Fitting a nanobody to an FkbM domain methyltransferase

A surface that mixes oily side chains with charged ones poses a chemical problem: a binder must cover it without taking water from polar groups and leaving them unpartnered. The site considered here, on a methyltransferase FkbM domain-containing protein from Sphingomonadales, spreads such a mixture over helices, strands and loops. All structures and outcomes below are computed predictions, plausible but not confirmed by measurement.

Target sequence: MDYSSSWIMRVRRIGQRLGILRPLQRAYRTLFRIDYEQAFDSALKTAIQPGDTVWDVGANVGHYAPQFAAWVGPGGKVIAFEPSPSSLPDLRAAVDGIDNVVVEEIALSNENGEADFFLSTDGASANEGLSDVGSDTGMVGQMVKVRRGDALADRYPPNVVKIDVEGFEFEAVEGLGDVLRSPSLRTVAIEVHFQTLARRGRADVPKRLTQTLKASGFRLRWTDPSHLMATRN

Starting nanobody (VHH) sequence: QLQLQESGPGLVKPSETLSLTCTVSGGSVDDQGISWGWIRQPPGKGLEWIGHIFKNEFRKYEPSLENRVTISVDTSKNQFSLKLSSVTAADTAVYYCARYDHFEGDLHRGQGTLVTVSS

Backbone model:
């Protein structure tokens, strides 16, 4: 039972290096995920005031929109931006009966028009978004309405903008040029999808996000490794 | 080539502060998308997470250690550090500094340094 000692020793060394680390890596990933939600949710609750207009960009199935609606109260409003036909039914169900939520079936990005939005064909919603079509990815393109956030600013001037768009964070922020200069905007909160950005060759985006927000007068704070809070005043 | 090297006293008296430094080479403590942390392995036990820091802004510590642990970054020396106060024999372990890359989802650790808490 003596296989090539060089090959076996090389495989054994790799396994020893990674073998103890795999359970630790899984624990680290789980810990980061759990820690993220508590700290970020607390920061959002502090940032949102009664009477605010809050933009929920990438509202998905409505995880945040009902809670934001409760925090802003009847004098405030939530604008939930979600383009995905697979998410919209659940979003509308989640906010059903909540009078101060407006659902906009729009992807916020750096341009106006229409674009392909790629849906998983197997019911998984991971990696759905505005990307070029990979014909063999198990994704199906559907045309969705795309707007710069600036195009919506007169109708819904925001106090707080929360962005979670699964790797298109920079494009969403690029479309907020006028919104970022608005004196009513106090807070931009962004979920930064590091692994998604890396898979798309966009590892530059977190630096560009922080540079853009600093240039607009925001002070930046990471509430955890996934969430960037930008505040001013 | 990325390397993490622990340094500090290998013997600490009970009730004193354990202090370790990790020197980073082949990378920067300012690199984006990276968490810097400490883990330990007490004799005969598995690896235990102590805590980590992200962007010199976010700090998270193991709840049972939270009141005794400080992790700090010195960008001018490209180092980060661990202070663990009020040590007991239970804090005897091999201590590792660690780098978690949020882009790749992988963890690298140093070679480890044994710290013994003994009178």
């Amino acid at each position: 039972m003596d296989y090539s000692s060089s090959w076996i020793m090389r495989v054994r060394r790799i396994g020893q290096r990674l073998g103890i680390l795999r359970p630790l890596q899984r624990a680290y990933r789980t810990l980061f995920r759990i820690d993220y939600e508590q700290a970020f949710d607390s920061a959002l609750k502090t940032a949102i005031q009664p009477g605010d207009t809050v933009w929920d960009v990438g509202a998905n199935v409505g995880h945040y929109a009902p809670q934001f609606a409760a925090w802003v109260g009847p004098g405030g409003k939530v604008i939930a931006f979600e383009p995905s036909p697979s998410s919209l039914p659940d979003l509308r169900a989640a906010v059903d009966g909540i009078d101060n939520v407006v659902v906009e079936e729009i992807a916020l990005s750096n341009e106006n028009g229409e674009a392909d939005f790629f849906l998983s064909t197997d019911g998984a919603s991971a990696n759905e978004g505005l990307s070029d079509v990979g014909s063999d990815t198990g994704m199906v393109g559907q045309m969705v309405k795309v707007r710069r956030g600036d195009a919506l600013a007169d109708r819904y001037p925001p106090n707080v903008v929360k962005i979670d768009v699964e790797g298109f964070e920079f494009e969403a922020v690029e479309g907020l040029g006028d919104v970022l200069r608005s004196p009513s905007l106090r807070t931009v909160a962004i979920e930064v999808h590091f692994q998604t950005l890396a898979r798309r060759g966009r590892a530059d985006v977190p630096k560009r996000l922080t540079q853009t927000l600093k240039a607009s007068g925001f002070r930046l704070r990471w509430t955890d490794p996934s969430h960037l809070m930008a505040t001013r005043n | 080539q990325l390397q993490l090297q622990e340094s500090g006293p290998g013997l600490v008296k009970p009730s004193e502060t354990l202090s370790l430094t990790c020197t980073v080479s082949g990378g920067s403590v300012d690199d984006q998308g990276i968490s810097w942390g400490w883990i330990r392995q007490p004799p005969g036990k598995g690896l235990e997470w102590i805590g980590h820091i992200f962007k010199n802004e976010f700090r998270k510590y193991e709840p049972s250690l939270e009141n005794r642990v400080t992790i700090s970054v010195d960008t001018s020396k490209n180092q980060f550090s661990l202070k663990l106060s009020s040590v007991t024999a239970a804090d005897t372990a091999v201590y590792y500094c660690a780098r978690y890359d949020h882009f790749e989802g992988d963890l690298h650790r140093g070679q480890g340094t044994l710290v013994t808490v003994s009178s």

Numbering is sequential along each chain and follows no antibody scheme. Each mutant is made from, and compared with, the running best, which is initially the starting nanobody.

Binder Phe103, in the CDR3 loop, rests against the target's Phe194, Ala198, Ala203 and Pro206. What does adding a hydroxyl with F103Y do?

Prediction: The mutation is predicted to be neutral and is not kept. Tyrosine holds the same contacts and adds a hydrogen bond to the backbone of target Ala203. That bond may only repay the cost of taking the hydroxyl out of water.

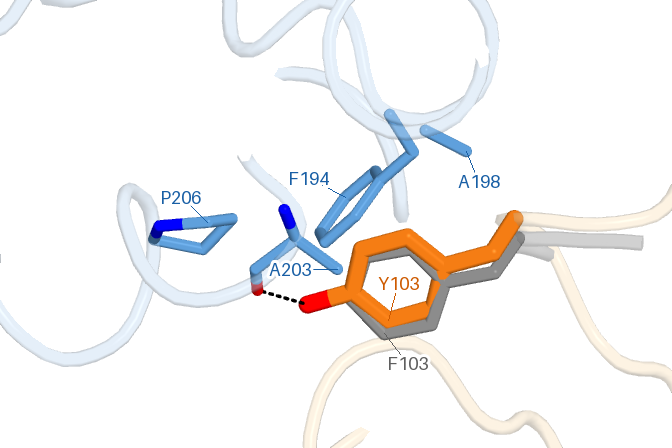
F103Y, with the old side chain gray, the new one orange, and target Phe194, Ala198, Ala203 and Pro206 blue. Only one of the repeated predictions is pictured each time, with dashes for its possible hydrogen bonds; the text counts only contacts that most of the models share.

Next door, binder Glu104 only grazes target Arg29. How does E104N, which gives a shorter, uncharged side chain, fare?

Prediction: This mutant is expected to be a stronger binder and becomes the running best. Asn104 has no lasting target contact. The nanobody repositions, bringing its Phe58 against target Tyr36, while its Gln32 leaves target Pro206 and its Gly105 loses a backbone hydrogen bond to target Arg29. These mixed changes do not clearly explain the gain.

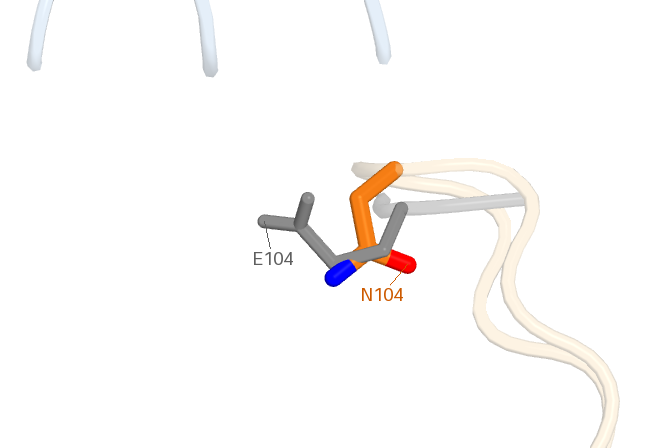
E104N, with no target residue near enough to be drawn.

In CDR2, binder Lys55 lies against target Trp222. What follows when K55G removes the side chain?

Prediction: The result is a better predicted binder, so K55G joins E104N in the running best. Gly55 hardly reaches Trp222, but the nanobody resettles: its Lys60 meets target Tyr36, its His102 meets target Phe32, and its Gly105 regains the bond to target Arg29. Losing bulk or charge, or gaining backbone freedom, may allow a better fit elsewhere.

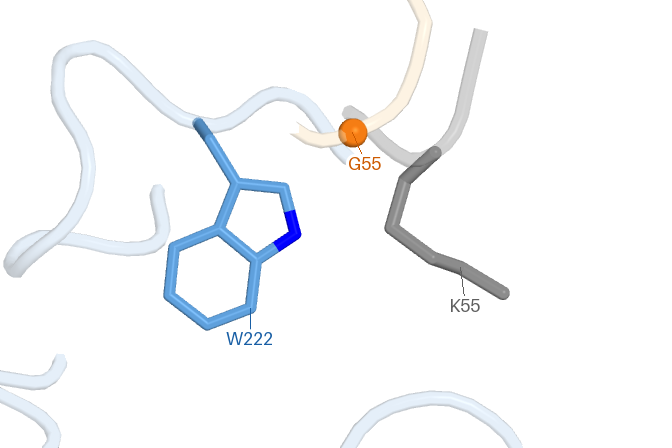
K55G beside target Trp222.

Binder Tyr100, in CDR3, touches Tyr28, Arg29 and Phe32 on a target helix. What comes of trading its ring for a branched chain in Y100I?

Prediction: Predicted binding is about the same, and Tyr100 stays. Ile100 reaches only Tyr28, but the binder moves so that its Trp49 meets target Ala27 and Phe32, and its Lys60 also meets Phe32. These gains may offset the contacts lost here and elsewhere.

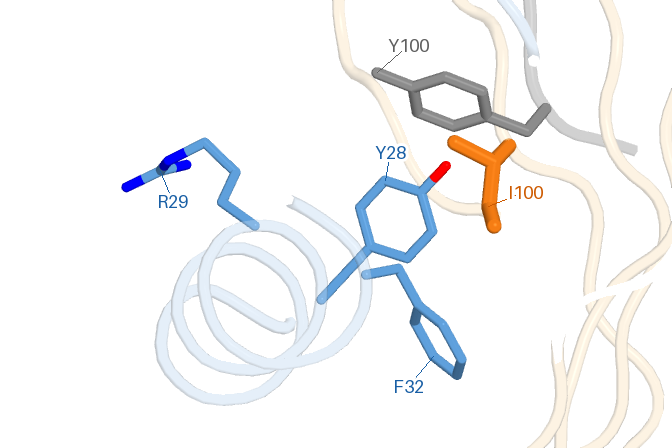
Y100I with target Tyr28, Arg29 and Phe32.

In CDR1, binder Gln32 now contacts target Lys207. How does the nonpolar replacement Q32I compare?

Prediction: Q32I is predicted to be beneficial and is carried forward. Ile32 lies against target Pro206, Lys207 and Thr210, and in the adjusted complex binder Asn56 forms a hydrogen bond to the backbone of target Leu220. The proline ring, lysine stalk and threonine methyl offer a hydrocarbon surface that probably suits isoleucine better than an amide.

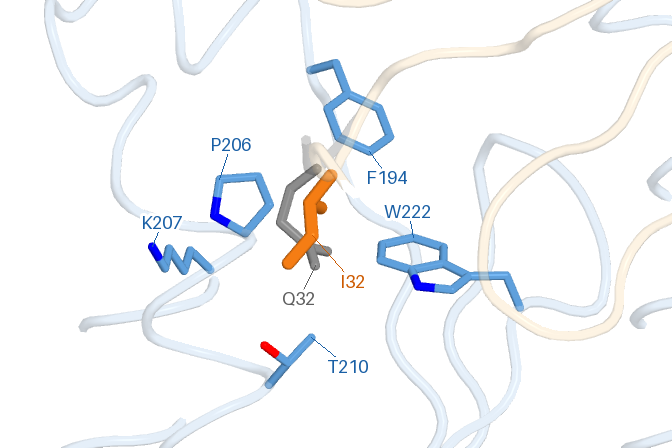
Q32I among target Phe194, Pro206, Lys207, Thr210 and Trp222.

Binder Ser35, also in CDR1, sits against target Phe32. What is the effect of the larger, oilier side chain in S35I?

Prediction: This mutant is a poorer predicted binder and is set aside. Ile35 contacts target Pro225 instead, and the nanobody moves. Its His102 gains a hydrogen bond to target Ser226, but its Asn56 and Glu57 lose their hold on target Leu220 and Arg221, respectively. The added bulk may displace CDR2 from the target strand.

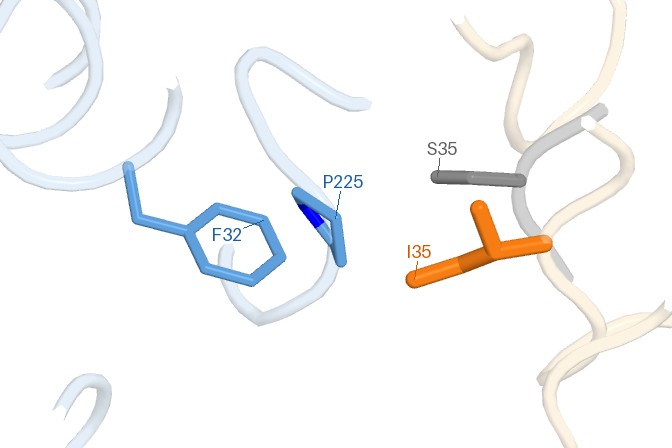
S35I with target Phe32 and Pro225.

Binder Gly33, in CDR1, makes only glancing contact with target Phe194. What happens when G33Y places an aromatic ring there?

Prediction: The mutant is expected to be a much weaker binder, so glycine stays. No reliable bound arrangement emerges, leaving no contacts to interpret. There may be no room for tyrosine, or the loop may need a backbone shape that favors glycine.

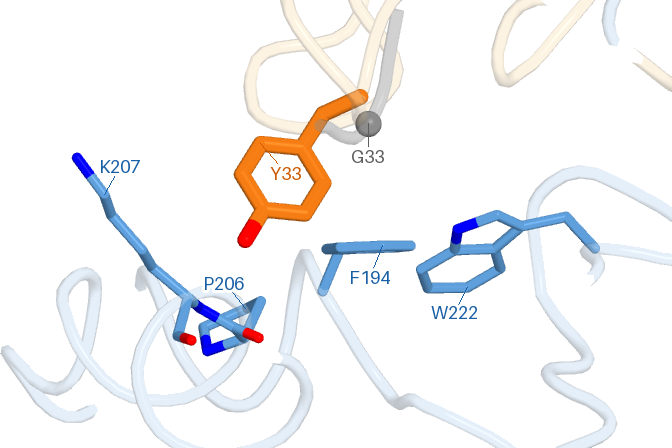
G33Y with target Phe194, Pro206, Lys207 and Trp222.

Binder Asn56, in CDR2, hydrogen-bonds to the backbone of target Leu220. Does lengthening it by a carbon, in N56Q, matter?

Prediction: Little change in binding is expected, and the running best stands. The binder shifts, and Gln56 finds no steady partner on the target. The hydrogen bond therefore seems to contribute little by itself.

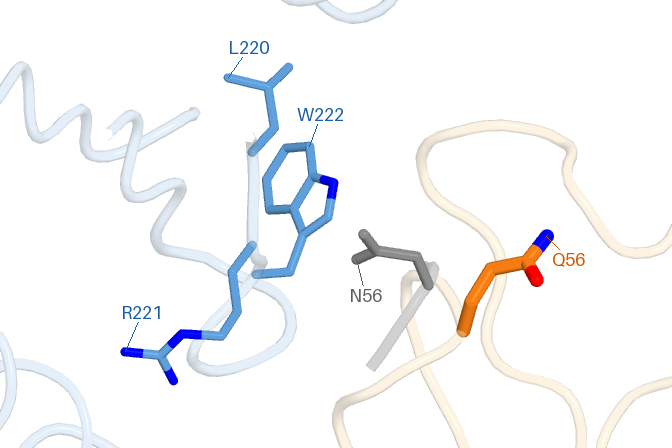
N56Q near target Leu220, Arg221 and Trp222.

In the running best, binder Tyr100 contacts target Arg29 and Phe32. What does removing its hydroxyl with Y100F do?

Prediction: This is an equally good predicted binder, and the mutation is not adopted. Phe100 keeps the same partners. Taken with Y100I, this suggests that neither hydroxyl nor ring is essential when a sizeable hydrophobic side chain remains.

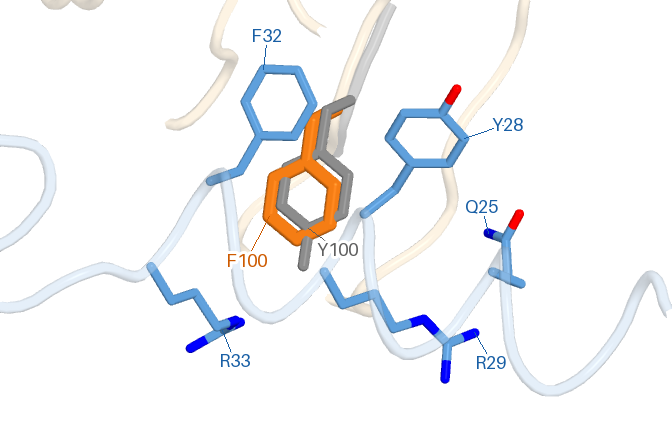
Y100F with target Gln25, Tyr28, Arg29, Phe32 and Arg33.

Binder Leu107, in CDR3, leans on the target's helical Leu24, Gln25 and Tyr28. How does the shorter side chain of L107V fare?

Prediction: The change is predicted to be neutral, and leucine is retained. Val107 still touches Gln25 and Tyr28 but no longer reaches Leu24, so that contact is probably a minor one.

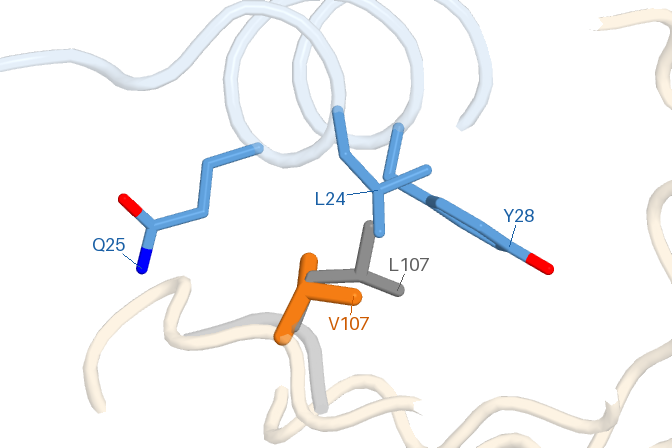
L107V beside target Leu24, Gln25 and Tyr28.

Binder Ile32 spans target Pro206, Lys207 and Thr210. What if I32V trims it by a carbon?

Prediction: The mutant is expected to bind about as well, and Ile32 remains. Valine keeps Pro206 and Lys207 but loses Thr210, and the bond from binder Asn56 to target Leu220 disappears. Nonpolar cover over the proline and lysine appears to be enough.

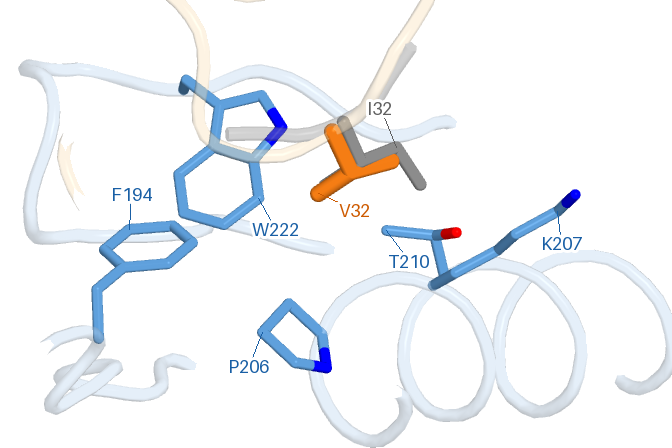
I32V among target Phe194, Pro206, Lys207, Thr210 and Trp222.

The ring of binder Phe103 still sits among target Phe194, Ala198, Ala203 and Pro206. How does the compact hydrophobic residue of F103V compare?

Prediction: It makes a far poorer predicted binder and is rejected. Val103 only brushes target Phe194, Gln195, Ala198 and Ala203, and binder Asn56 loses its bond to target Leu220. Valine is probably too short to fill this nonpolar patch.

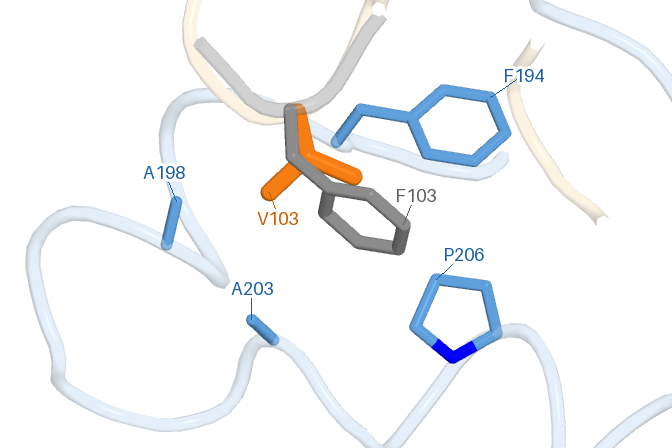
F103V with target Phe194, Ala198, Ala203 and Pro206.

Binder Phe54, in CDR2, contacts target Phe194, Trp222, Asp224 and Pro225. What is the effect of making it aliphatic with F54I?

Prediction: The mutation is predicted to be strongly deleterious, so Phe54 stays. Ile54 retains Trp222 and Pro225 but loses Phe194 and Asp224. Binder Ile39 also parts from target Tyr28, and binder Asn56 from target Leu220. A broad, flat ring likely bridges the target's aromatic residues in a way isoleucine cannot.

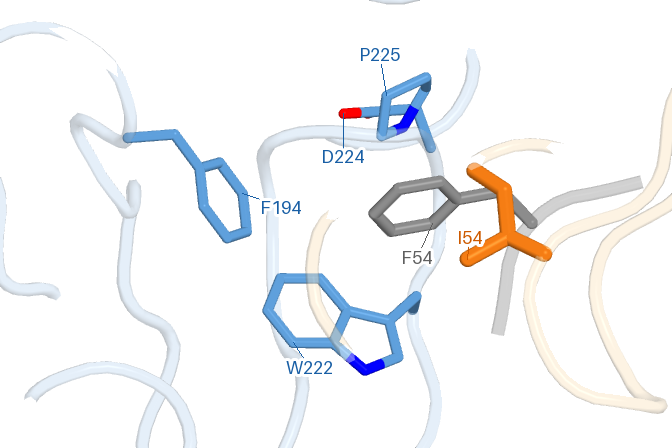
F54I with target Phe194, Trp222, Asp224 and Pro225.

In CDR3, binder His102 touches target Phe194 and Pro225. What does the larger ring system of H102W bring?

Prediction: Neither stronger nor weaker binding is expected, and histidine is kept. The binder adjusts, and Trp102 adds target Phe32 to the existing partners. There seems to be room for the larger ring, though the added contact brings no evident benefit.

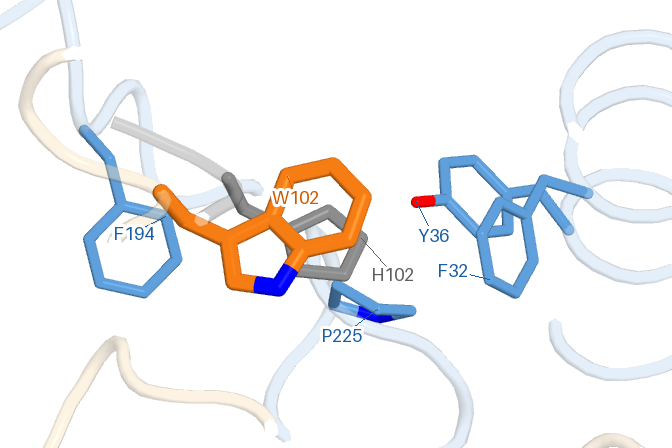
H102W among target Phe32, Tyr36, Phe194 and Pro225.

Binder Ser35 remains against target Phe32. What happens when S35P puts proline in its place?

Prediction: This mutant is expected to be a far weaker binder and is dropped. It cannot be placed on the target with confidence, so any explanation is tentative. Proline restricts the backbone and lacks an amide hydrogen, which may disturb the nanobody's structure at the end of CDR1.

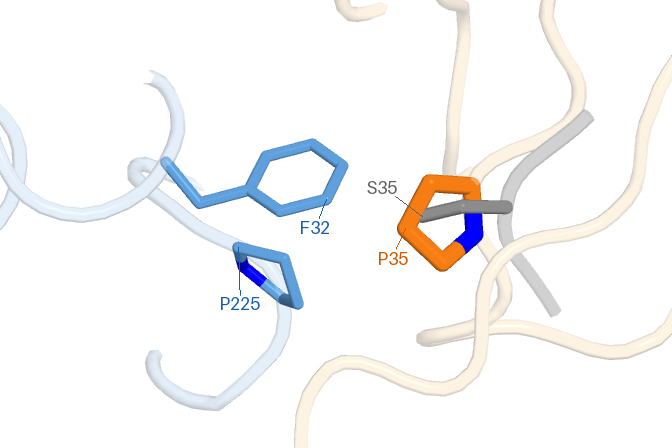
S35P with target Phe32 and Pro225.

Binder Phe103 presents a rigid ring to target Phe194, Ala198, Ala203 and Pro206. How does the long, flexible chain of F103M fare?

Prediction: F103M is predicted to be deleterious and is not kept. Met103 reaches the same residues, but the binder moves, separating its Ile39 from target Tyr28 and its Tyr100 from target Arg29. Since tyrosine is tolerated here and valine is very costly, the patch probably favors both reach and a flat ring.

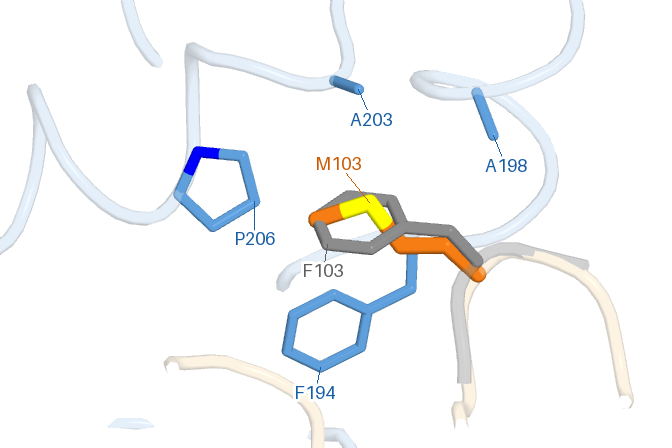
F103M with target Phe194, Ala198, Ala203 and Pro206.

The best design overall carries Q32I, K55G and E104N. It is a far better predicted binder than the start, and its interface is modelled with moderate confidence.

Final sequence: QLQLQESGPGLVKPSETLSLTCTVSGGSVDDIGISWGWIRQPPGKGLEWIGHIFGNEFRKYEPSLENRVTISVDTSKNQFSLKLSSVTAADTAVYYCARYDHFNGDLHRGQGTLVTVSS

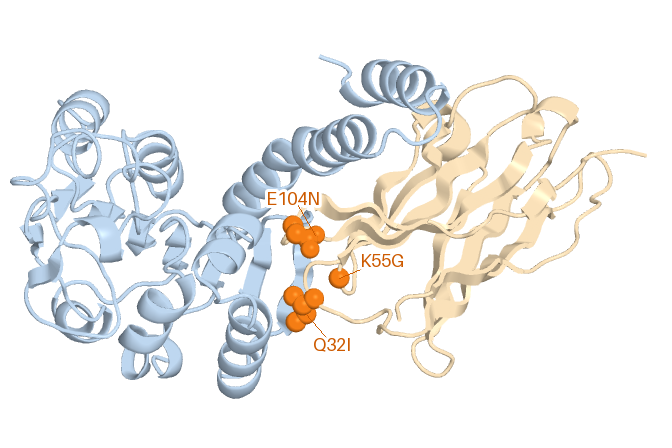
The whole final complex, with the target pale blue, the binder pale orange, and side chains that differ from the start as orange spheres.

Against this target, the predictions favor aromatic rings at binder positions 54 and 103, which appear to carry the interface around target Phe194. Phe54 extends to target Trp222 and Pro225, while phenylalanine or tyrosine at 103 covers target Ala198, Ala203 and Pro206. They also favor isoleucine or valine at binder position 32, over target Pro206 and Lys207. Glycine at binder position 55 and asparagine at 104 are preferred to the original charged residues, although neither makes much contact.

Other binder positions are more forgiving: 100 accepts tyrosine, phenylalanine or isoleucine, 102 histidine or tryptophan, 107 leucine or valine, and 56 either amide. An extra contact or hydrogen bond does not by itself improve predicted binding. The changes to avoid, according to the predictions, are aliphatic replacements for the rings at 54 and 103, a bulky ring in place of Gly33, and isoleucine or proline in place of the small Ser35.